A nanobody against ribonuclease HI

A methionine lay at the centre of the site, on a helix that also offered a proline, a tryptophan and two arginines. The target was ribonuclease HI from Methanomicrobiales. Every structure here was predicted, and every outcome was computed from its interface rather than measured.

The target's sequence was: MSPVLETDGHEDWQVMRGMVLHGYTDGASRGNPGQAACACVLVDTDGKVVATVARVIGIRTNNEAEYQAVIDALNTAGALSATRITVCSDSQLVVRQLRGEYRVRKAHLLELHARVKDLERQFLSVEYRSVGRSDPWIRMADRLCNEALDSANT

The starting nanobody, numbered sequentially along its chain, was: QVQLQESGGGLVQAGGSLRLSCAASGSISSLNFMGWYRQAPGKLRELVAAIFNDGSTNYADSVKGRFTISRDNAKNTVYLQMNSLKAEDTAVYYCNAVRIRRGSLDQYWGQGTQVTVSS

Structure prediction before any mutation:
Amino acid sequence: MSPVLETDGHEDWQVMRGMVLHGYTDGASRGNPGQAACACVLVDTDGKVVATVARVIGIRTNNEAEYQAVIDALNTAGALSATRITVCSDSQLVVRQLRGEYRVRKAHLLELHARVKDLERQFLSVEYRSVGRSDPWIRMADRLCNEALDSANT
Amino acid sequence: QVQLQESGGGLVQAGGSLRLSCAASGSISSLNFMGWYRQAPGKLRELVAAIFNDGSTNYADSVKGRFTISRDNAKNTVYLQMNSLKAEDTAVYYCNAVRIRRGSLDQYWGQGTQVTVSS
Repeated sequence: MSPVLETDGHEDWQVMRGMVLHGYTDGASRGNPGQAACACVLVDTDGKVVATVARVIGIRTNNEAEYQAVIDALNTAGALSATRITVCSDSQLVVRQLRGEYRVRKAHLLELHARVKDLERQFLSVEYRSVGRSDPWIRMADRLCNEALDSANT
Repeated sequence: QVQLQESGGGLVQAGGSLRLSCAASGSISSLNFMGWYRQAPGKLRELVAAIFNDGSTNYADSVKGRFTISRDNAKNTVYLQMNSLKAEDTAVYYCNAVRIRRGSLDQYWGQGTQVTVSS
């Protein structure tokens, strides 16, 4: 064992590349608006789940819940010191708004959108991807949302 | 804890078939999905096929029409039937299972089984 060695080579490789995550997000509302929850599943490049979040968020629209799920994914990835994240959502509207392809006009969504843009600054790269509802991790995020809502009613 | 053991891998000529098995050491009735990932040398691990507890399935586009996932709950086993194999199907295939319980997600992996498709 090297008695003194602190080598920048190994640290520099990890810092330059860093941790890369995919965040699979879902927001659910029982009514629009209605009792809502959000969830995310963070997965590394080996398919390993490194974190999950699921929580009720009060009375919200479907789109508000979807935005809150993105916020939770970025917060969690940042706390894990990820440097690059791809956020995967089955909401094409939210993905297009976050990619700058569609304007956000409603005030409550604009606030959430601005919060996401602030959170992006902690990463070297943030990408948004639309994925289908049959994606296994999207289905797991949906299950987590529904479980949170079901538990809150009991 | 659920332990997963794959079997059925091997060497096969292009156009041939293999059937992979994934036996679980415990009950699989509470699992939200089971599936197969694969990893070729120098590539990221990718999901190939999944079967959910309601019996529905999901397939990667690259394998649709050629691969079929199924499960036998009595034997606690998931199968991947691989037909019309191509060289690009060469990879280590991993069994994966996911359980969600009370807001917690548990993930289980097998050790992997090699599939090699030769021309």

That methionine, Met140, formed a hydrophobic patch with the target's Pro136, Trp137 and Leu144, bordered by Arg139, Arg143 and Glu147. Each variant was built on and compared with the best design so far, the reference, initially the starting nanobody.

Against the target, the Val98→Leu variant was predicted to perform far worse than the reference. In CDR3, valine had rested against the target's Trp137 and Met140. Leucine exchanged Met140 for Val49, the pose shifted, and binder Tyr37 lost its hydrogen bond to Trp137. The extra carbon apparently did not fit these surroundings.

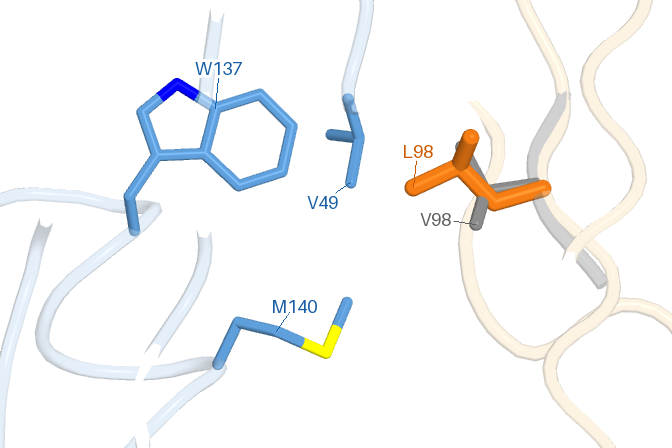
Val98→Leu, with the old binder laid onto the new pose, the old side chain gray, the new one orange and target Val49, Trp137 and Met140 blue. Only one of the repeated predictions is pictured each time, with dashes for its possible hydrogen bonds; the description keeps to bonds found in a majority of the models.

With Phe52→Glu, Ile100→Met, Gly103→Gln and Leu105→Met in place, the modelled binder fell far short of the reference. No reliable pose emerged. Placing a charge where CDR2's Phe52 had covered the target's Pro136 and Met140 may have hurt, but no replacement was isolated.

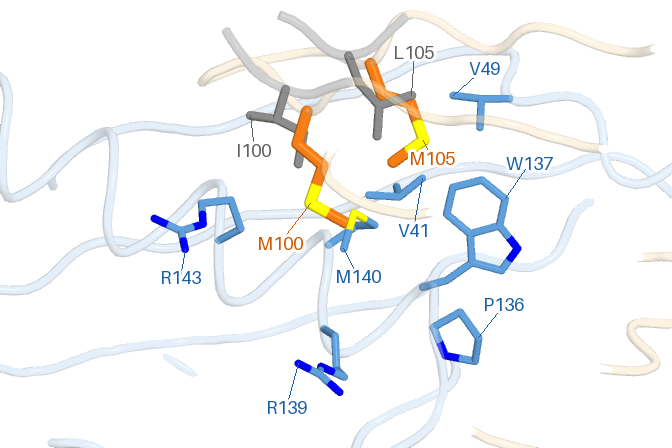
Leu105→Met and Ile100→Met, laid onto the earlier pose, with target Val41, Val49, Met140 and Arg143.

When Ile100→Thr was made, predicted affinity slipped. This CDR3 isoleucine had lain against the target's Met140, Arg143 and Leu144. Threonine hydrogen-bonded to Arg143 and Glu147 but left both hydrophobic partners, while binder Arg102 and Gly103 lost their backbone bonds to Glu147. The new polar contacts seemed a poor exchange.

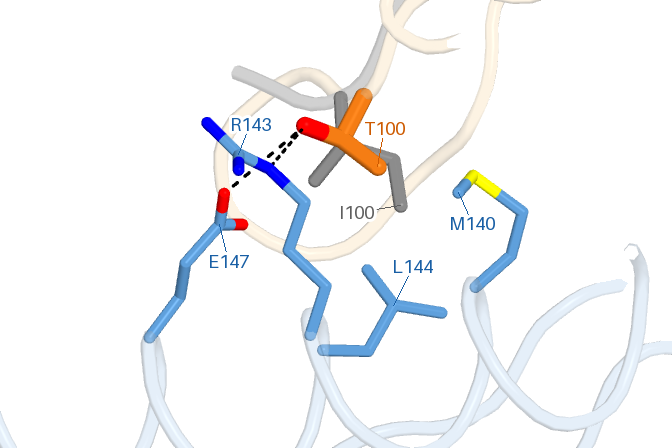
Ile100→Thr beside target Met140, Arg143, Leu144 and Glu147.

Introducing Phe33→Tyr, Ile100→Val, Arg101→Lys and Gly103→Leu lowered the computed affinity. Position 33 in CDR1 lost the target's Trp137, position 100 lost Met140, and both backbone bonds to Glu147 disappeared. Any of these losses could have contributed.

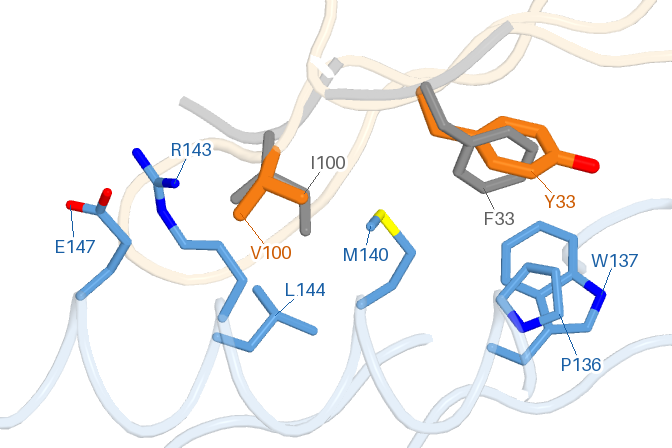
Ile100→Val and Phe33→Tyr with target Pro136, Trp137, Met140 and Leu144.

Predicted affinity after Asp54→Ile was sharply reduced. The CDR2 aspartate had formed a salt bridge with the target's Arg139, which isoleucine could not supply. The variant could not be placed with confidence, suggesting that this charge pair helped anchor the binder.

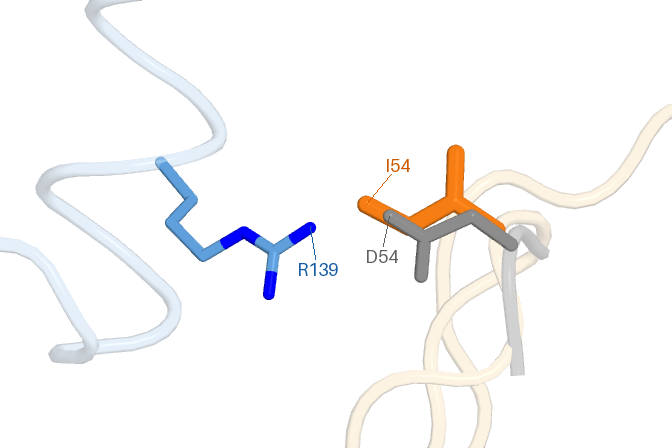
Asp54→Ile, laid onto the earlier pose, beside target Arg139.

The Arg101→Thr variant was predicted to perform about on par with the reference and was not kept. Both side chains only grazed the target's Glu147, so this CDR3 position probably had little to lose.

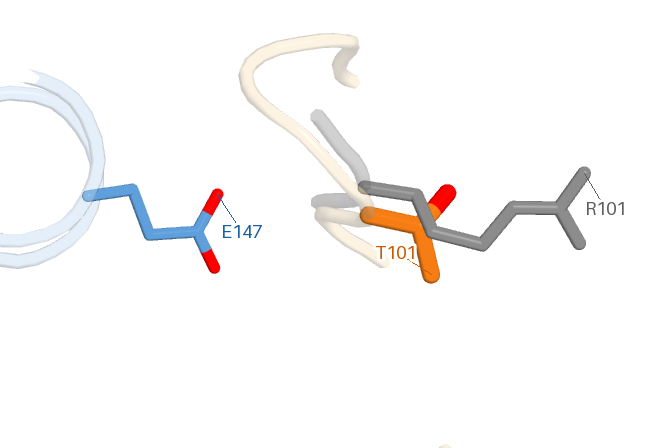
Arg101→Thr near target Glu147.

With Phe33→Asp, Phe52→Met, Gly103→Asn and Gln107→Trp, the binder badly underperformed the reference in prediction. Its pose was uncertain. One plausible cost among several was putting a carboxylate where Phe33 had met the target's Pro136, Trp137 and Met140.

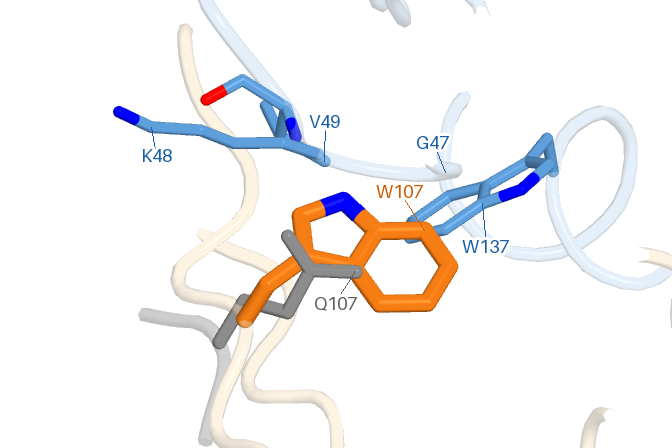
Gln107→Trp, laid onto the earlier pose, with target Gly47, Lys48, Val49 and Trp137.

When Val98→Leu and Ile100→Val were made together, expected affinity dropped steeply. Both original residues had touched the target's Met140, and no dependable pose remained. Shortening position 100 evidently did not compensate for lengthening position 98.

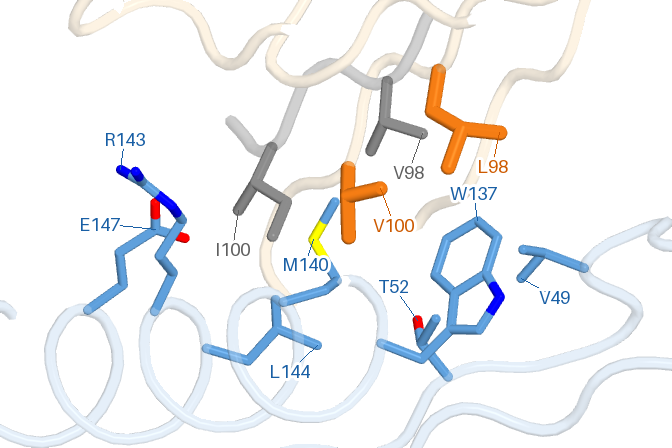
Ile100→Val and Val98→Leu with target Trp137, Met140, Arg143 and Leu144.

Introducing Phe52→Leu and Val98→Leu lowered predicted affinity. Leu98 held the target's Trp137 and Met140 this time, but Leu52 gave up Pro136, and binder Phe33 and Tyr37 both lost their contacts with Trp137. The larger residue at 98 may again have disturbed its neighbours.

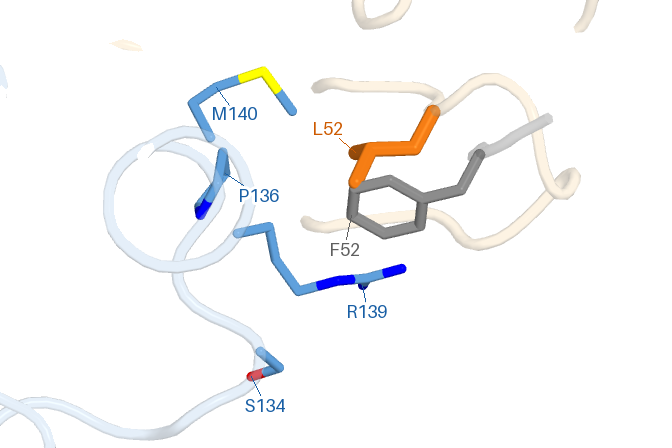
Phe52→Leu beside target Ser134, Pro136, Arg139 and Met140.

Computed affinity after Asn32→Asp and Phe52→Leu improved, and this variant became the reference. In CDR1, Asp32 stayed against the target's Met140 and added a salt bridge to Arg143. Leu52 kept only Arg139 of the phenylalanine's partners. The new charge pair was a plausible benefit, although neither replacement was tested alone.

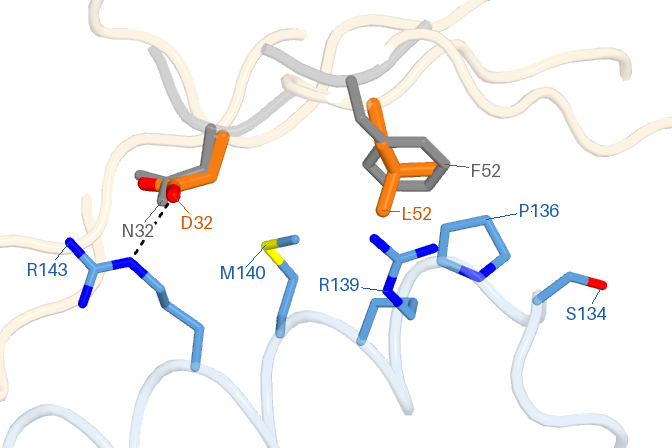
Phe52→Leu and Asn32→Asp with target Pro136, Arg139, Met140 and Arg143.

The variant carrying Asp32→Trp, Ala50→Tyr, Val98→Ala and Gln107→Trp was predicted to perform far worse than the new reference. It removed the acid facing the target's Arg143, added bulk beside Pro136 and Val49, and shortened a side chain touching Trp137. Without a trustworthy pose, these remained only possible causes.

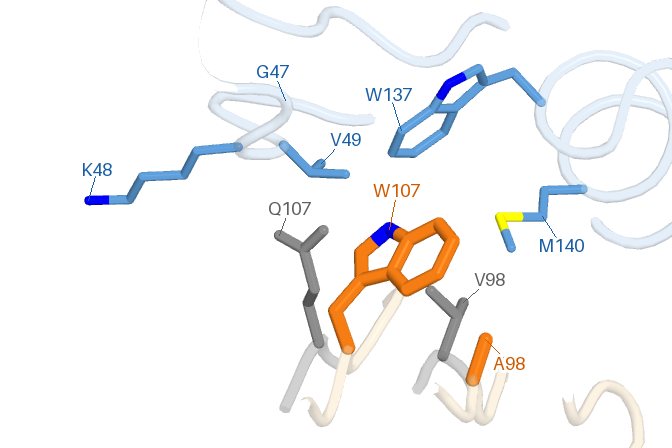
Gln107→Trp and Val98→Ala with target Gly47, Val49, Trp137 and Met140.

With Ser104→Gln in place, the modelled binder outperformed the reference and replaced it. Neither residue at this CDR3 position made a lasting contact with the target, so the contacts did not explain the gain.

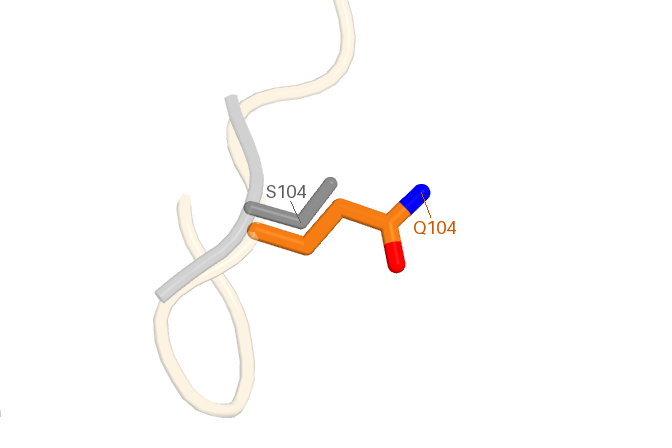
Ser104→Gln, with no target residue close enough to be drawn.

When Asp32→Tyr, Phe33→Arg, Leu52→Asn and Val98→Ile were made, predicted affinity plunged, and no convincing pose was found. Removing an acid and adding a base near the target's arginines may have been unfavourable, especially with that base facing the hydrophobic patch.

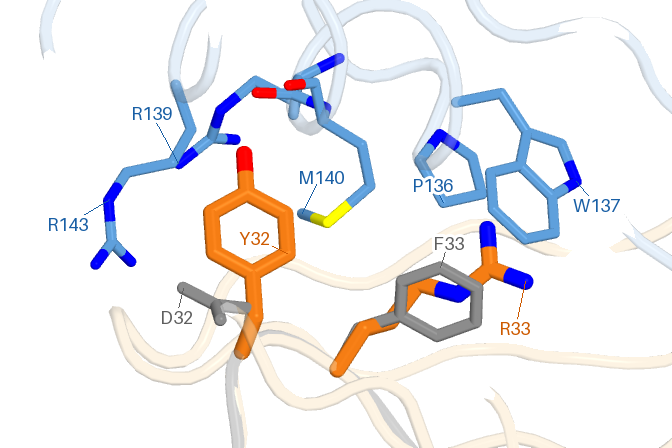
Phe33→Arg and Asp32→Tyr, laid onto the earlier pose, with target Trp137, Arg139, Met140 and Arg143.

Introducing Ser56→Gly left expected affinity about the same, and the reference kept its serine. The hydrogen bond from this CDR2 residue to the target's Arg139 vanished. It appeared dispensable, perhaps because binder Asp54 already engaged that arginine.

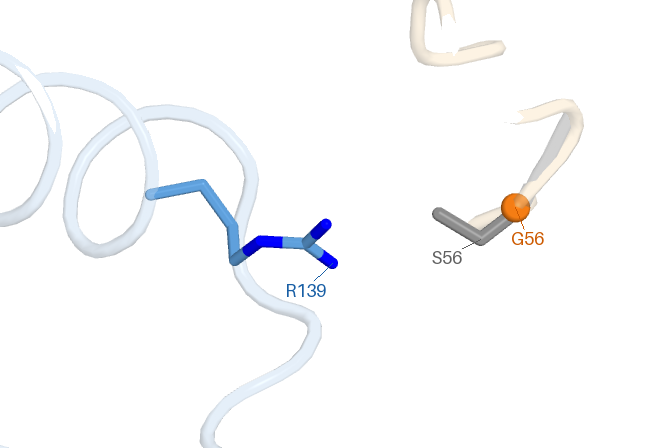
Ser56→Gly near target Arg139.

Predicted affinity after Leu31→Phe, Phe33→Ala, Val98→Leu and Ile100→Val improved, and all four entered the reference. Ala33 largely withdrew from the target's Pro136, Trp137 and Met140, while Leu98 now covered all three. Val100 kept the isoleucine's partners and added Glu147, and position 31 still made no steady contact. Leu98 had featured in three losing variants, all retaining Phe33, so removing that ring may have made room for it. Other residues differed too, and no variant isolated this pairing.

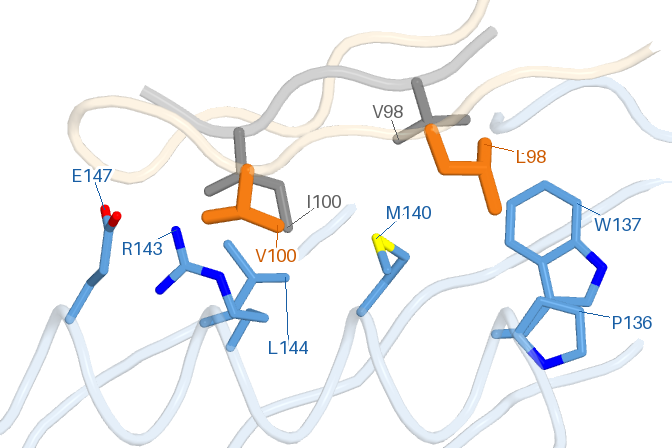
Ile100→Val and Val98→Leu with target Pro136, Trp137, Met140 and Glu147.

The variant with Leu52→Ile, Ser56→Arg, Gly103→Phe and Leu105→Met performed far worse than the reference in prediction and had no reliable pose. Arg56 may have repelled the target's Arg139, or losing the flexible glycine may have strained the backbone that bonded to Glu147. Both leucines had also supplied packing contacts.

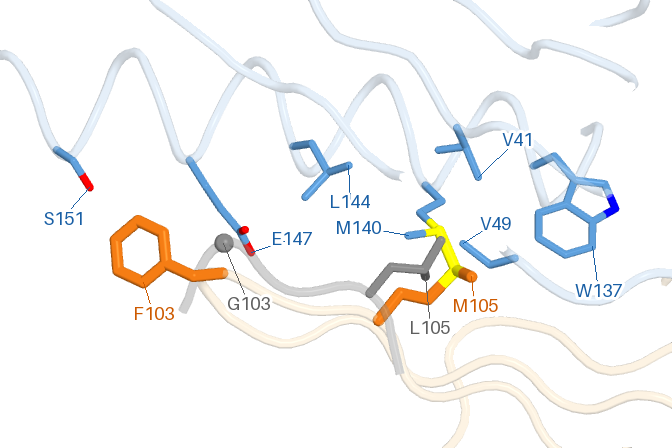
Leu105→Met and Gly103→Phe with target Val41, Val49, Met140 and Glu147.

When Val100→Trp was made, computed affinity fell sharply. Valine had nestled among the target's Met140, Arg143, Leu144 and Glu147. The variant's placement was unresolved, most likely because the indole ring was too large for that space.

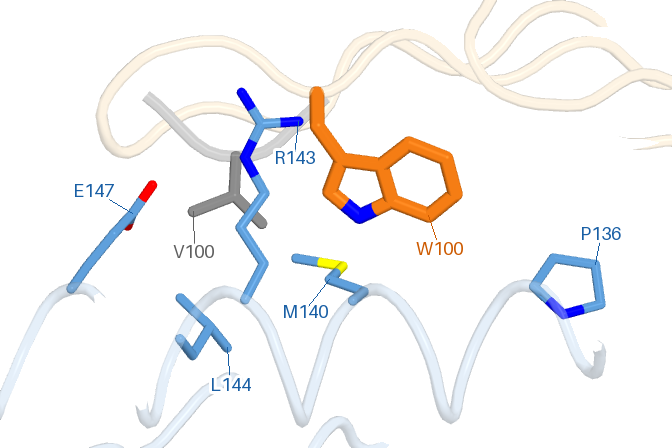
Val100→Trp beside target Met140, Arg143, Leu144 and Glu147.

The best design overall carried Leu31→Phe, Asn32→Asp, Phe33→Ala, Phe52→Leu, Val98→Leu, Ile100→Val and Ser104→Gln. It was predicted to bind far better than the start, with a confidently modelled interface.

Its sequence was: QVQLQESGGGLVQAGGSLRLSCAASGSISSFDAMGWYRQAPGKLRELVAAILNDGSTNYADSVKGRFTISRDNAKNTVYLQMNSLKAEDTAVYYCNALRVRRGQLDQYWGQGTQVTVSS

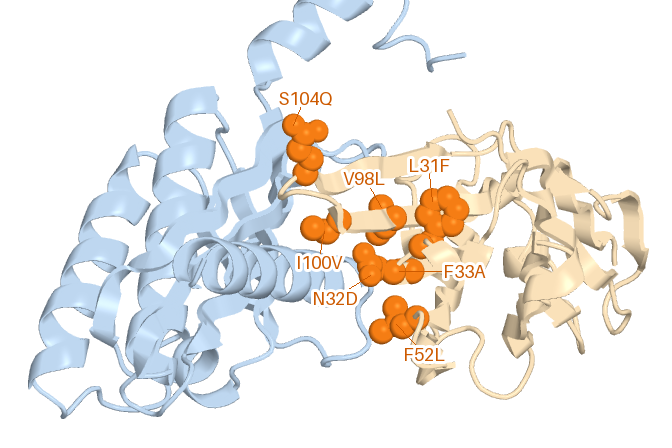
The final complex, with the target pale blue, the binder pale orange and side chains that differ from the start as orange spheres.

For this target, the predictions favoured moderately sized aliphatic side chains over the patch around Met140: binder Leu98, accompanied by a small residue at 33, and valine or isoleucine at 100. At the rim they favoured acids, with binder Asp54 facing Arg139 and Asp32 facing Arg143. The best design also kept its Leu52 against the target's Pro136, Leu105 against Val41 and Val49, Tyr37 bonded to Trp137, and the backbone of Arg102 and Gly103 bonded to Glu147. Binder positions 56 and 101 each tolerated a smaller residue. The predictions argued against removing Asp54, placing threonine or tryptophan at 100, or enlarging position 98 while Phe33 remained. Every variant that replaced Gly103 or put a charge at 33 also lost ground, though always alongside other replacements.